# Nanobody design against a DUF721 domain-containing protein from Aquabacterium sp.

Target sequence: MSRPKPSVPDALPVRDALGRSDVLQHLQRRLREAAELLSVARDVLPGELGAQVSSGTLDETGWTLLARSSAAAAKLRQCLPRIEEALARRGRQVNAIKVRVQSAYRP

Starting nanobody, numbered sequentially along the chain: QVQLQESGGGLVQAGGSLRLSCAASGTILSIDGTGWYRQAPGKEREFVATILSNGKTYYADSVKGRFTISRDNAKNTVYLQMNSLKPEDTAVYYCAVALAGRGGYGTGWDYWGQGTQVTVSS

All structures and outcomes here came from computation, not from laboratory measurement.

## CDR2 and CDR1 beside the target's helix and loop

Round 1 introduced Y58D in CDR2, and predicted affinity was far lower than for the starting design, the initial reference. The tyrosine had rested against target helix residues E85 and A88, whereas the variant could not be placed reliably. Aspartate probably both removed a broad contact surface and brought negative charge close to the target's glutamates.

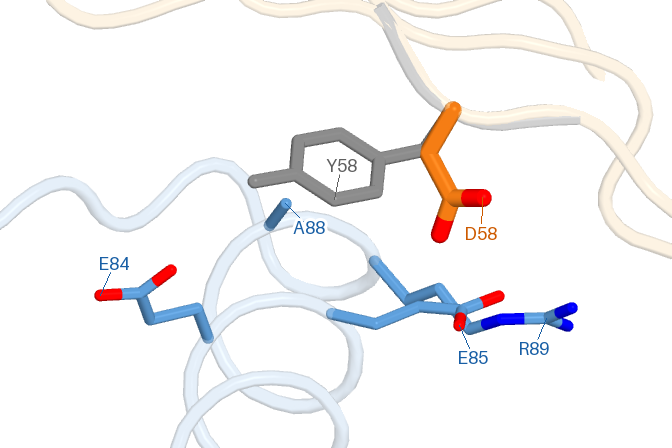
Y58D overlaid on the earlier pose near target E84, E85, A88 and R89, with the old side chain gray, the new one orange and target residues blue. Here and below, any dashes link polar atoms that lie close in one sampled model; a bond that most other predictions lack is treated as absent in the text.

In round 2, G33L in CDR1 ranked far worse. The glycine had only grazed target G91, and with leucine no dependable binding pose emerged. There may have been no room for a bulky side chain beside this target loop.

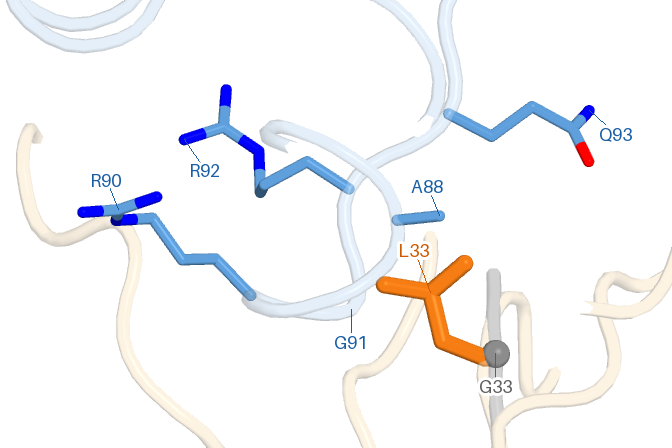
G33L overlaid on the earlier pose, with target A88 and R90 to Q93.

Round 3 tried G33D, which was predicted to be severely damaging. The position of the binder was again uncertain. Since a hydrophobic and an acidic replacement fared alike, glycine's small size or backbone freedom seemed the likely requirement.

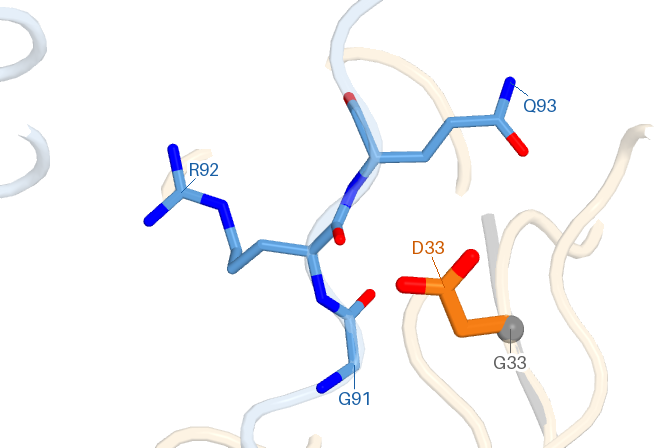
G33D overlaid on the earlier pose beside target G91, R92 and Q93.

Round 4 combined L52T and S53T in CDR2 and was predicted to be tolerated. Binder T52 kept the leucine's contact with target Q93 but not A88, while T53 preserved the serine's hydrogen bonds to Q93. As the pose moved, binder N54 lost its packing against Q93 and binder Y105 reached target E33 and L58. Gains may have offset losses, and neither substitution was kept.

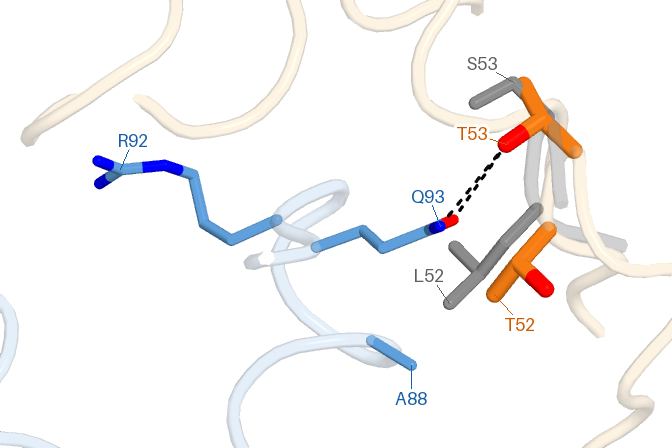
L52T and S53T with target A88, R92 and Q93.

With N54T and G104Y in round 5, predicted affinity was essentially unchanged. Binder position 54 gave up its backbone hydrogen bond and most of its contact with target Q93. In CDR3, a glycine that had brushed target E36 became a tyrosine lying against target E33. This apparently even trade left the reference in place.

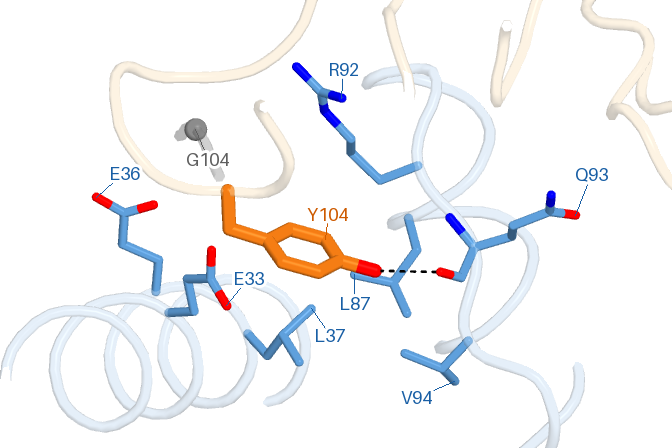
G104Y among target residues including E33, E36, R92 and Q93.

L52N, in round 6, ranked about level with the reference and was not adopted. Like threonine, asparagine touched target Q93 but not A88. The binder shifted, and its S53 and N54 lost some contact with Q93, while its G103 and Y105 gained hydrogen bonds to target E60 and E33, respectively. A neutral polar residue thus seemed acceptable here, perhaps because CDR3 compensated.

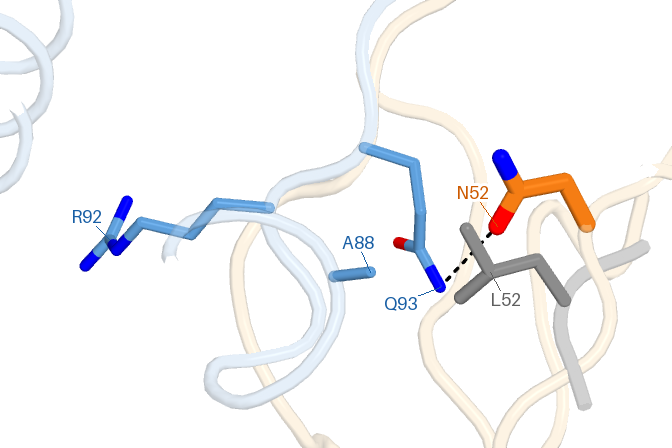
L52N near target A88, R92 and Q93.

## CDR3 and the contacts around target Q93

Round 7 paired A100L with R102P in CDR3, and the modelled interaction became much stronger. Binder position 100 had no consistent target contact before or after, and position 102 merely exchanged a faint contact with target R92 for one with R29. The larger differences lay elsewhere in a shifted pose: binder D32 formed backbone and side-chain hydrogen bonds to target Q93, and binder G103 bonded backbone to backbone with target E60, although binder N54 no longer leaned on Q93.

The effect was probably indirect. Proline may have restrained the loop, or removing an arginine may have eased the approach to an arginine-rich surface, but leucine's share could not be separated. Both substitutions were carried forward in the new reference.

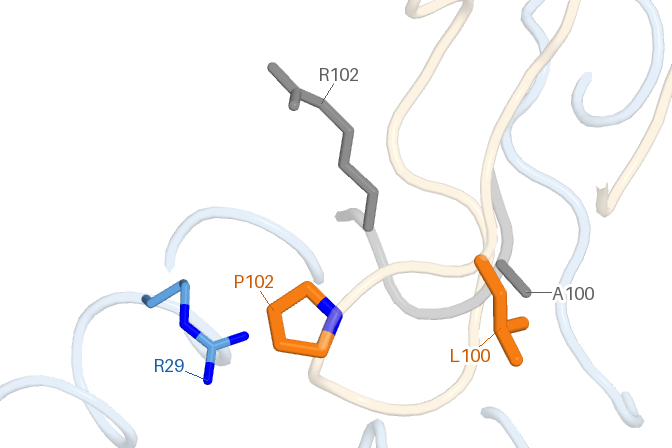
R102P and A100L near target R29, with the old binder overlaid on the new pose.

Round 8 made D32N in CDR1 and T107S in CDR3, giving what was expected to be a much weaker binder. N32 still touched target Q93 but lacked both of the aspartate's hydrogen bonds. Binder position 107 was only loosely engaged as either residue. The missing bonds offered a plausible explanation, though neither substitution was tested alone.

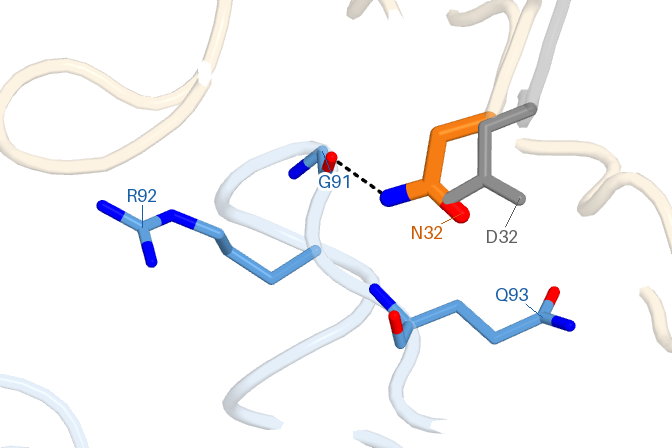
D32N beside target G91, R92 and Q93.

Predicted affinity was lower with L52D in round 9. Aspartate lost the contact with target A88, as the tolerated threonine and asparagine had in the starting design, so that loss alone seemed an insufficient cause. This time binder D32 also lost its hold on target Q93, possibly because two nearby carboxylates repelled each other.

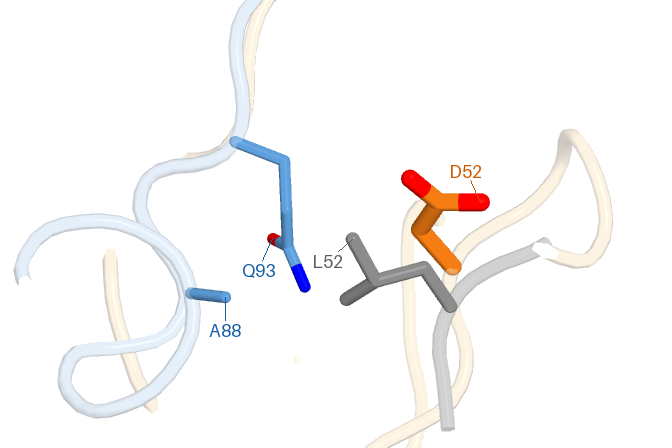
L52D with target A88 and Q93.

In round 10, T107D together with W109I ranked far worse. Binder W109 had covered target R89, R90 and G91 and hydrogen-bonded to the R89 backbone, whereas binder T107 had made only glancing contacts. The variant yielded no trustworthy pose. Isoleucine lacks the indole's flat face and hydrogen-bond donor, though the added charge near target E33 may also have mattered.

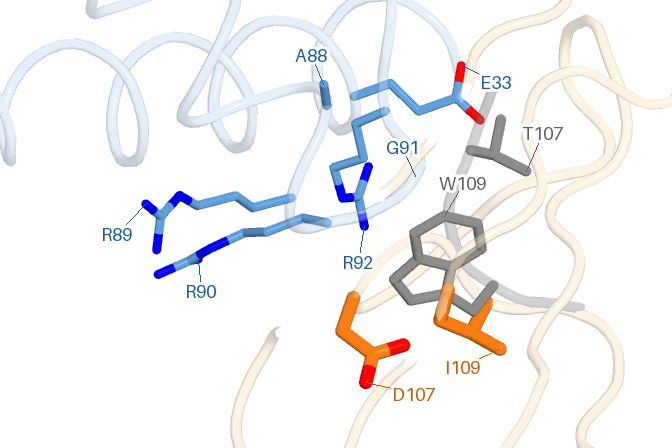
W109I and T107D overlaid on the earlier pose, with target E33 and A88 to R92.

The modelled interaction became far weaker in round 11, which combined D32N with G106Y. N32 scarcely reached target Q93, and Y106 lost the glycine's backbone bond to that residue without finding another steady partner. The pose changed, breaking the backbone bonds from binder G103 to target E60 and from binder G108 to target G91. The large ring may have displaced CDR3, but its effect was confounded with D32N.

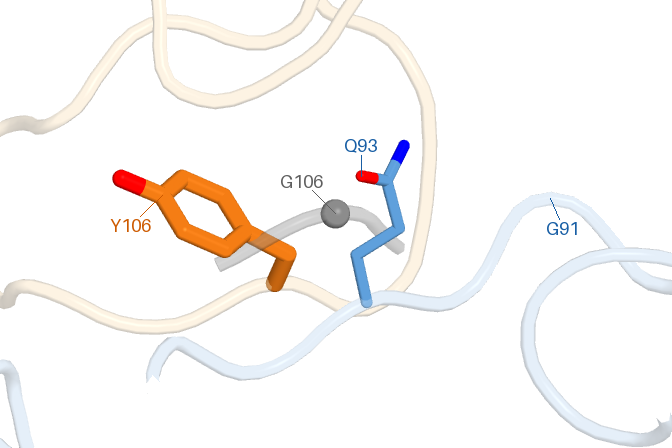
G106Y near target G91 and Q93.

Round 12 brought Y58L and T107W, a pair predicted to be strongly damaging. Binder L58 retained target E85 and A88, trading E84 for R89. The tryptophan reached well beyond the threonine, touching target E33, E36, L37, L87 and R92 and bonding to the E33 backbone. CDR2 also gained contacts as the binder moved. However, binder Y105 lost its hydrogen bond to target E33 and its contact with V94, and binder G106 lost its bond to target Q93. The added contacts apparently could not replace that CDR3 arrangement.

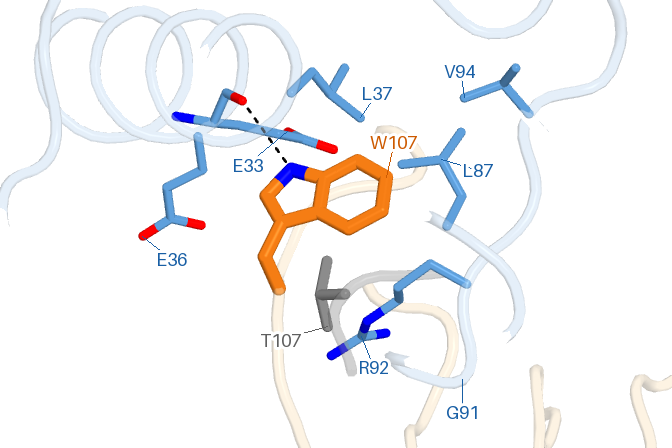
T107W among target residues including E33, E36, L37, L87 and R92.

D32Y alone, in round 13, was expected to give a weaker binder. Tyrosine made no lasting target contact where aspartate had bonded to target Q93. This suggested that a short polar side chain suited the glutamine better than an aromatic ring.

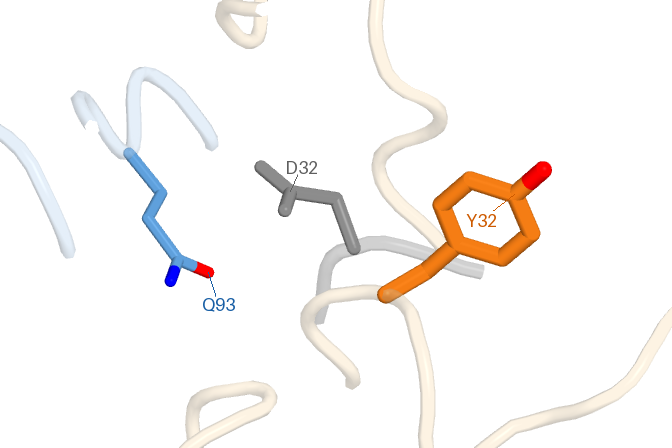
D32Y and target Q93.

## CDR3 along the target's loop and strand

Round 14 tested G106S, and predicted affinity was higher. Serine preserved the glycine's backbone bond with target Q93 and added side-chain hydrogen bonds to the backbones of target G91 and Q93. Binder T107 also settled against target E33. The hydroxyl seemed small enough to engage the target's main chain without pushing CDR3 away. This design became the reference.

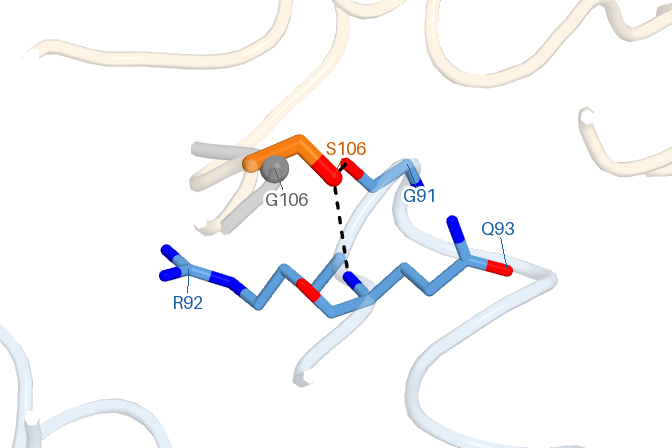
G106S with target G91, R92 and Q93.

G103Y and G108N, in round 15, ranked far worse. Both positions kept their backbone bonds, to target E60 and G91 respectively, and the tyrosine added contacts with target H26, R30 and D59, including a hydrogen bond to H26. Elsewhere, binder T50 left target A88, and binder W109 lost its bond to the target R89 backbone. Replacing the glycines may have strained the loop, but the contacts did not fully explain so large a drop.

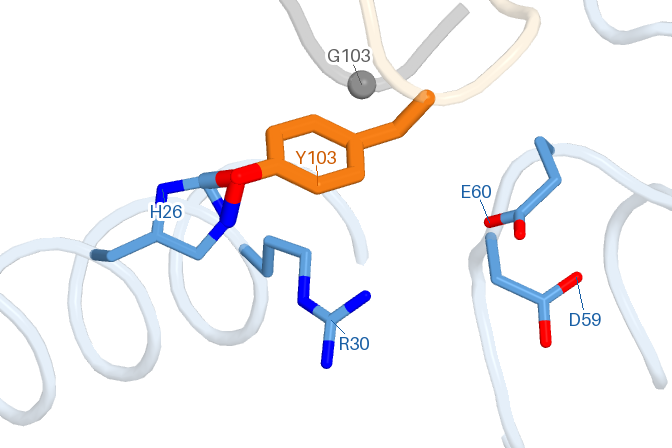
G103Y near target H26, R30, D59 and E60.

Round 16 combined D32N with Y105I, and the modelled interaction got weaker. Here N32 kept both hydrogen bonds to target Q93, so asparagine did not inevitably break them. Binder Y105 had bonded to target E33 and spanned L58, D59 and V94, whereas isoleucine reached only R30 and L58. Binder S106 gained packing against target R92 and Q93 but lost its side-chain bond to Q93, and binder G103 lost its bond to target E60. Removing the tyrosine was the likelier cause, though it was not isolated.

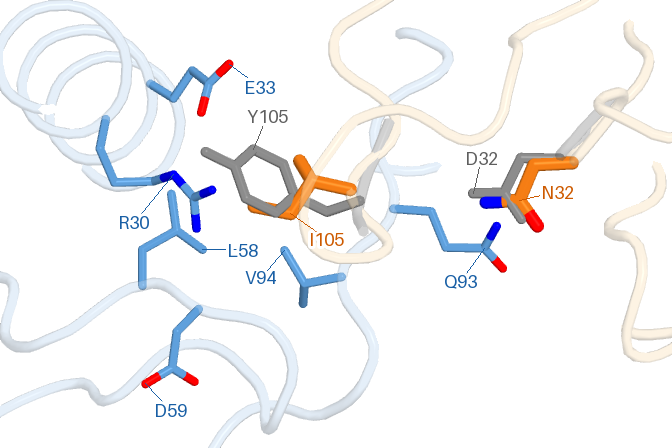
Y105I and D32N with target residues including R30, E33, L58 and Q93.

In round 17, L100V with Y105N was predicted to be highly damaging. Binder V100, like the leucine, had no regular target partner. N105 exchanged all the tyrosine's contacts for a fleeting one with target R92. In the altered pose, binder D32 and N54 rearranged their bonding to target Q93, while binder Y59 and G103 lost backbone bonds to target R89 and E60. Asparagine was probably too short to bridge the target's helix and strand, although valine may also have reshaped CDR3.

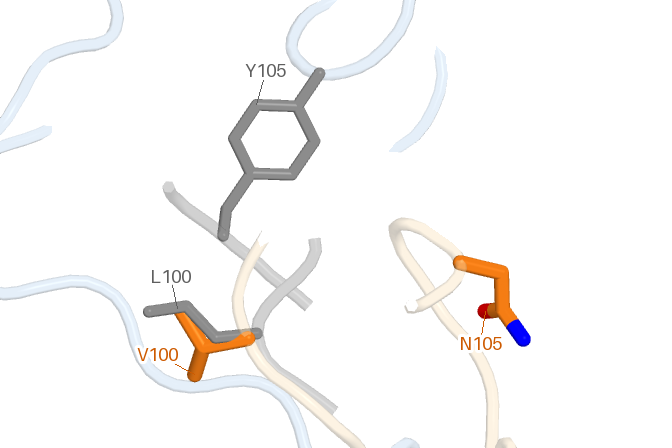
Y105N and L100V, with the old binder overlaid on the new pose.

## What the predictions favor at this interface

The best design was the round 14 reference, carrying A100L, R102P and G106S. It ranked far better than the start, and its interface was predicted with confidence.

Final sequence: QVQLQESGGGLVQAGGSLRLSCAASGTILSIDGTGWYRQAPGKEREFVATILSNGKTYYADSVKGRFTISRDNAKNTVYLQMNSLKPEDTAVYYCAVALLGPGGYSTGWDYWGQGTQVTVSS

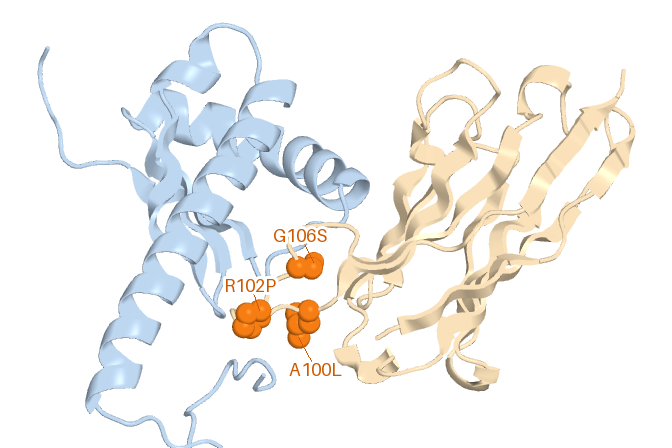
The final complex, with the target pale blue, the binder pale orange and side chains differing from the start shown as orange spheres.

The predictions favored a binder that hydrogen-bonded along the target's G91 to N95 loop. Target Q93 was central, engaging short polar residues at binder D32, S53 and S106. Binder G103, G104 and G108 supplied backbone bonds to target E60, N95 and G91, respectively, while L100 and P102 were best kept as a pair, probably for loop shape.

Aromatic residues were favored around this core: binder Y105 across target E33, L58, D59 and V94, binder W109 over target R89 to G91, and binder Y58 against target E85 and A88. Framework Y37 and F47 also met target R89, and binder K56 formed a salt bridge with target E84, though none of these three was varied.

The predictions argued against replacing binder G33, placing aspartate at binder 52 or 58, or putting tyrosine at binder 32. Paired substitutions also cautioned against bulky rings at binder 103, 106 and 107, where extra contact, when it appeared, came with the loss of existing hydrogen bonds.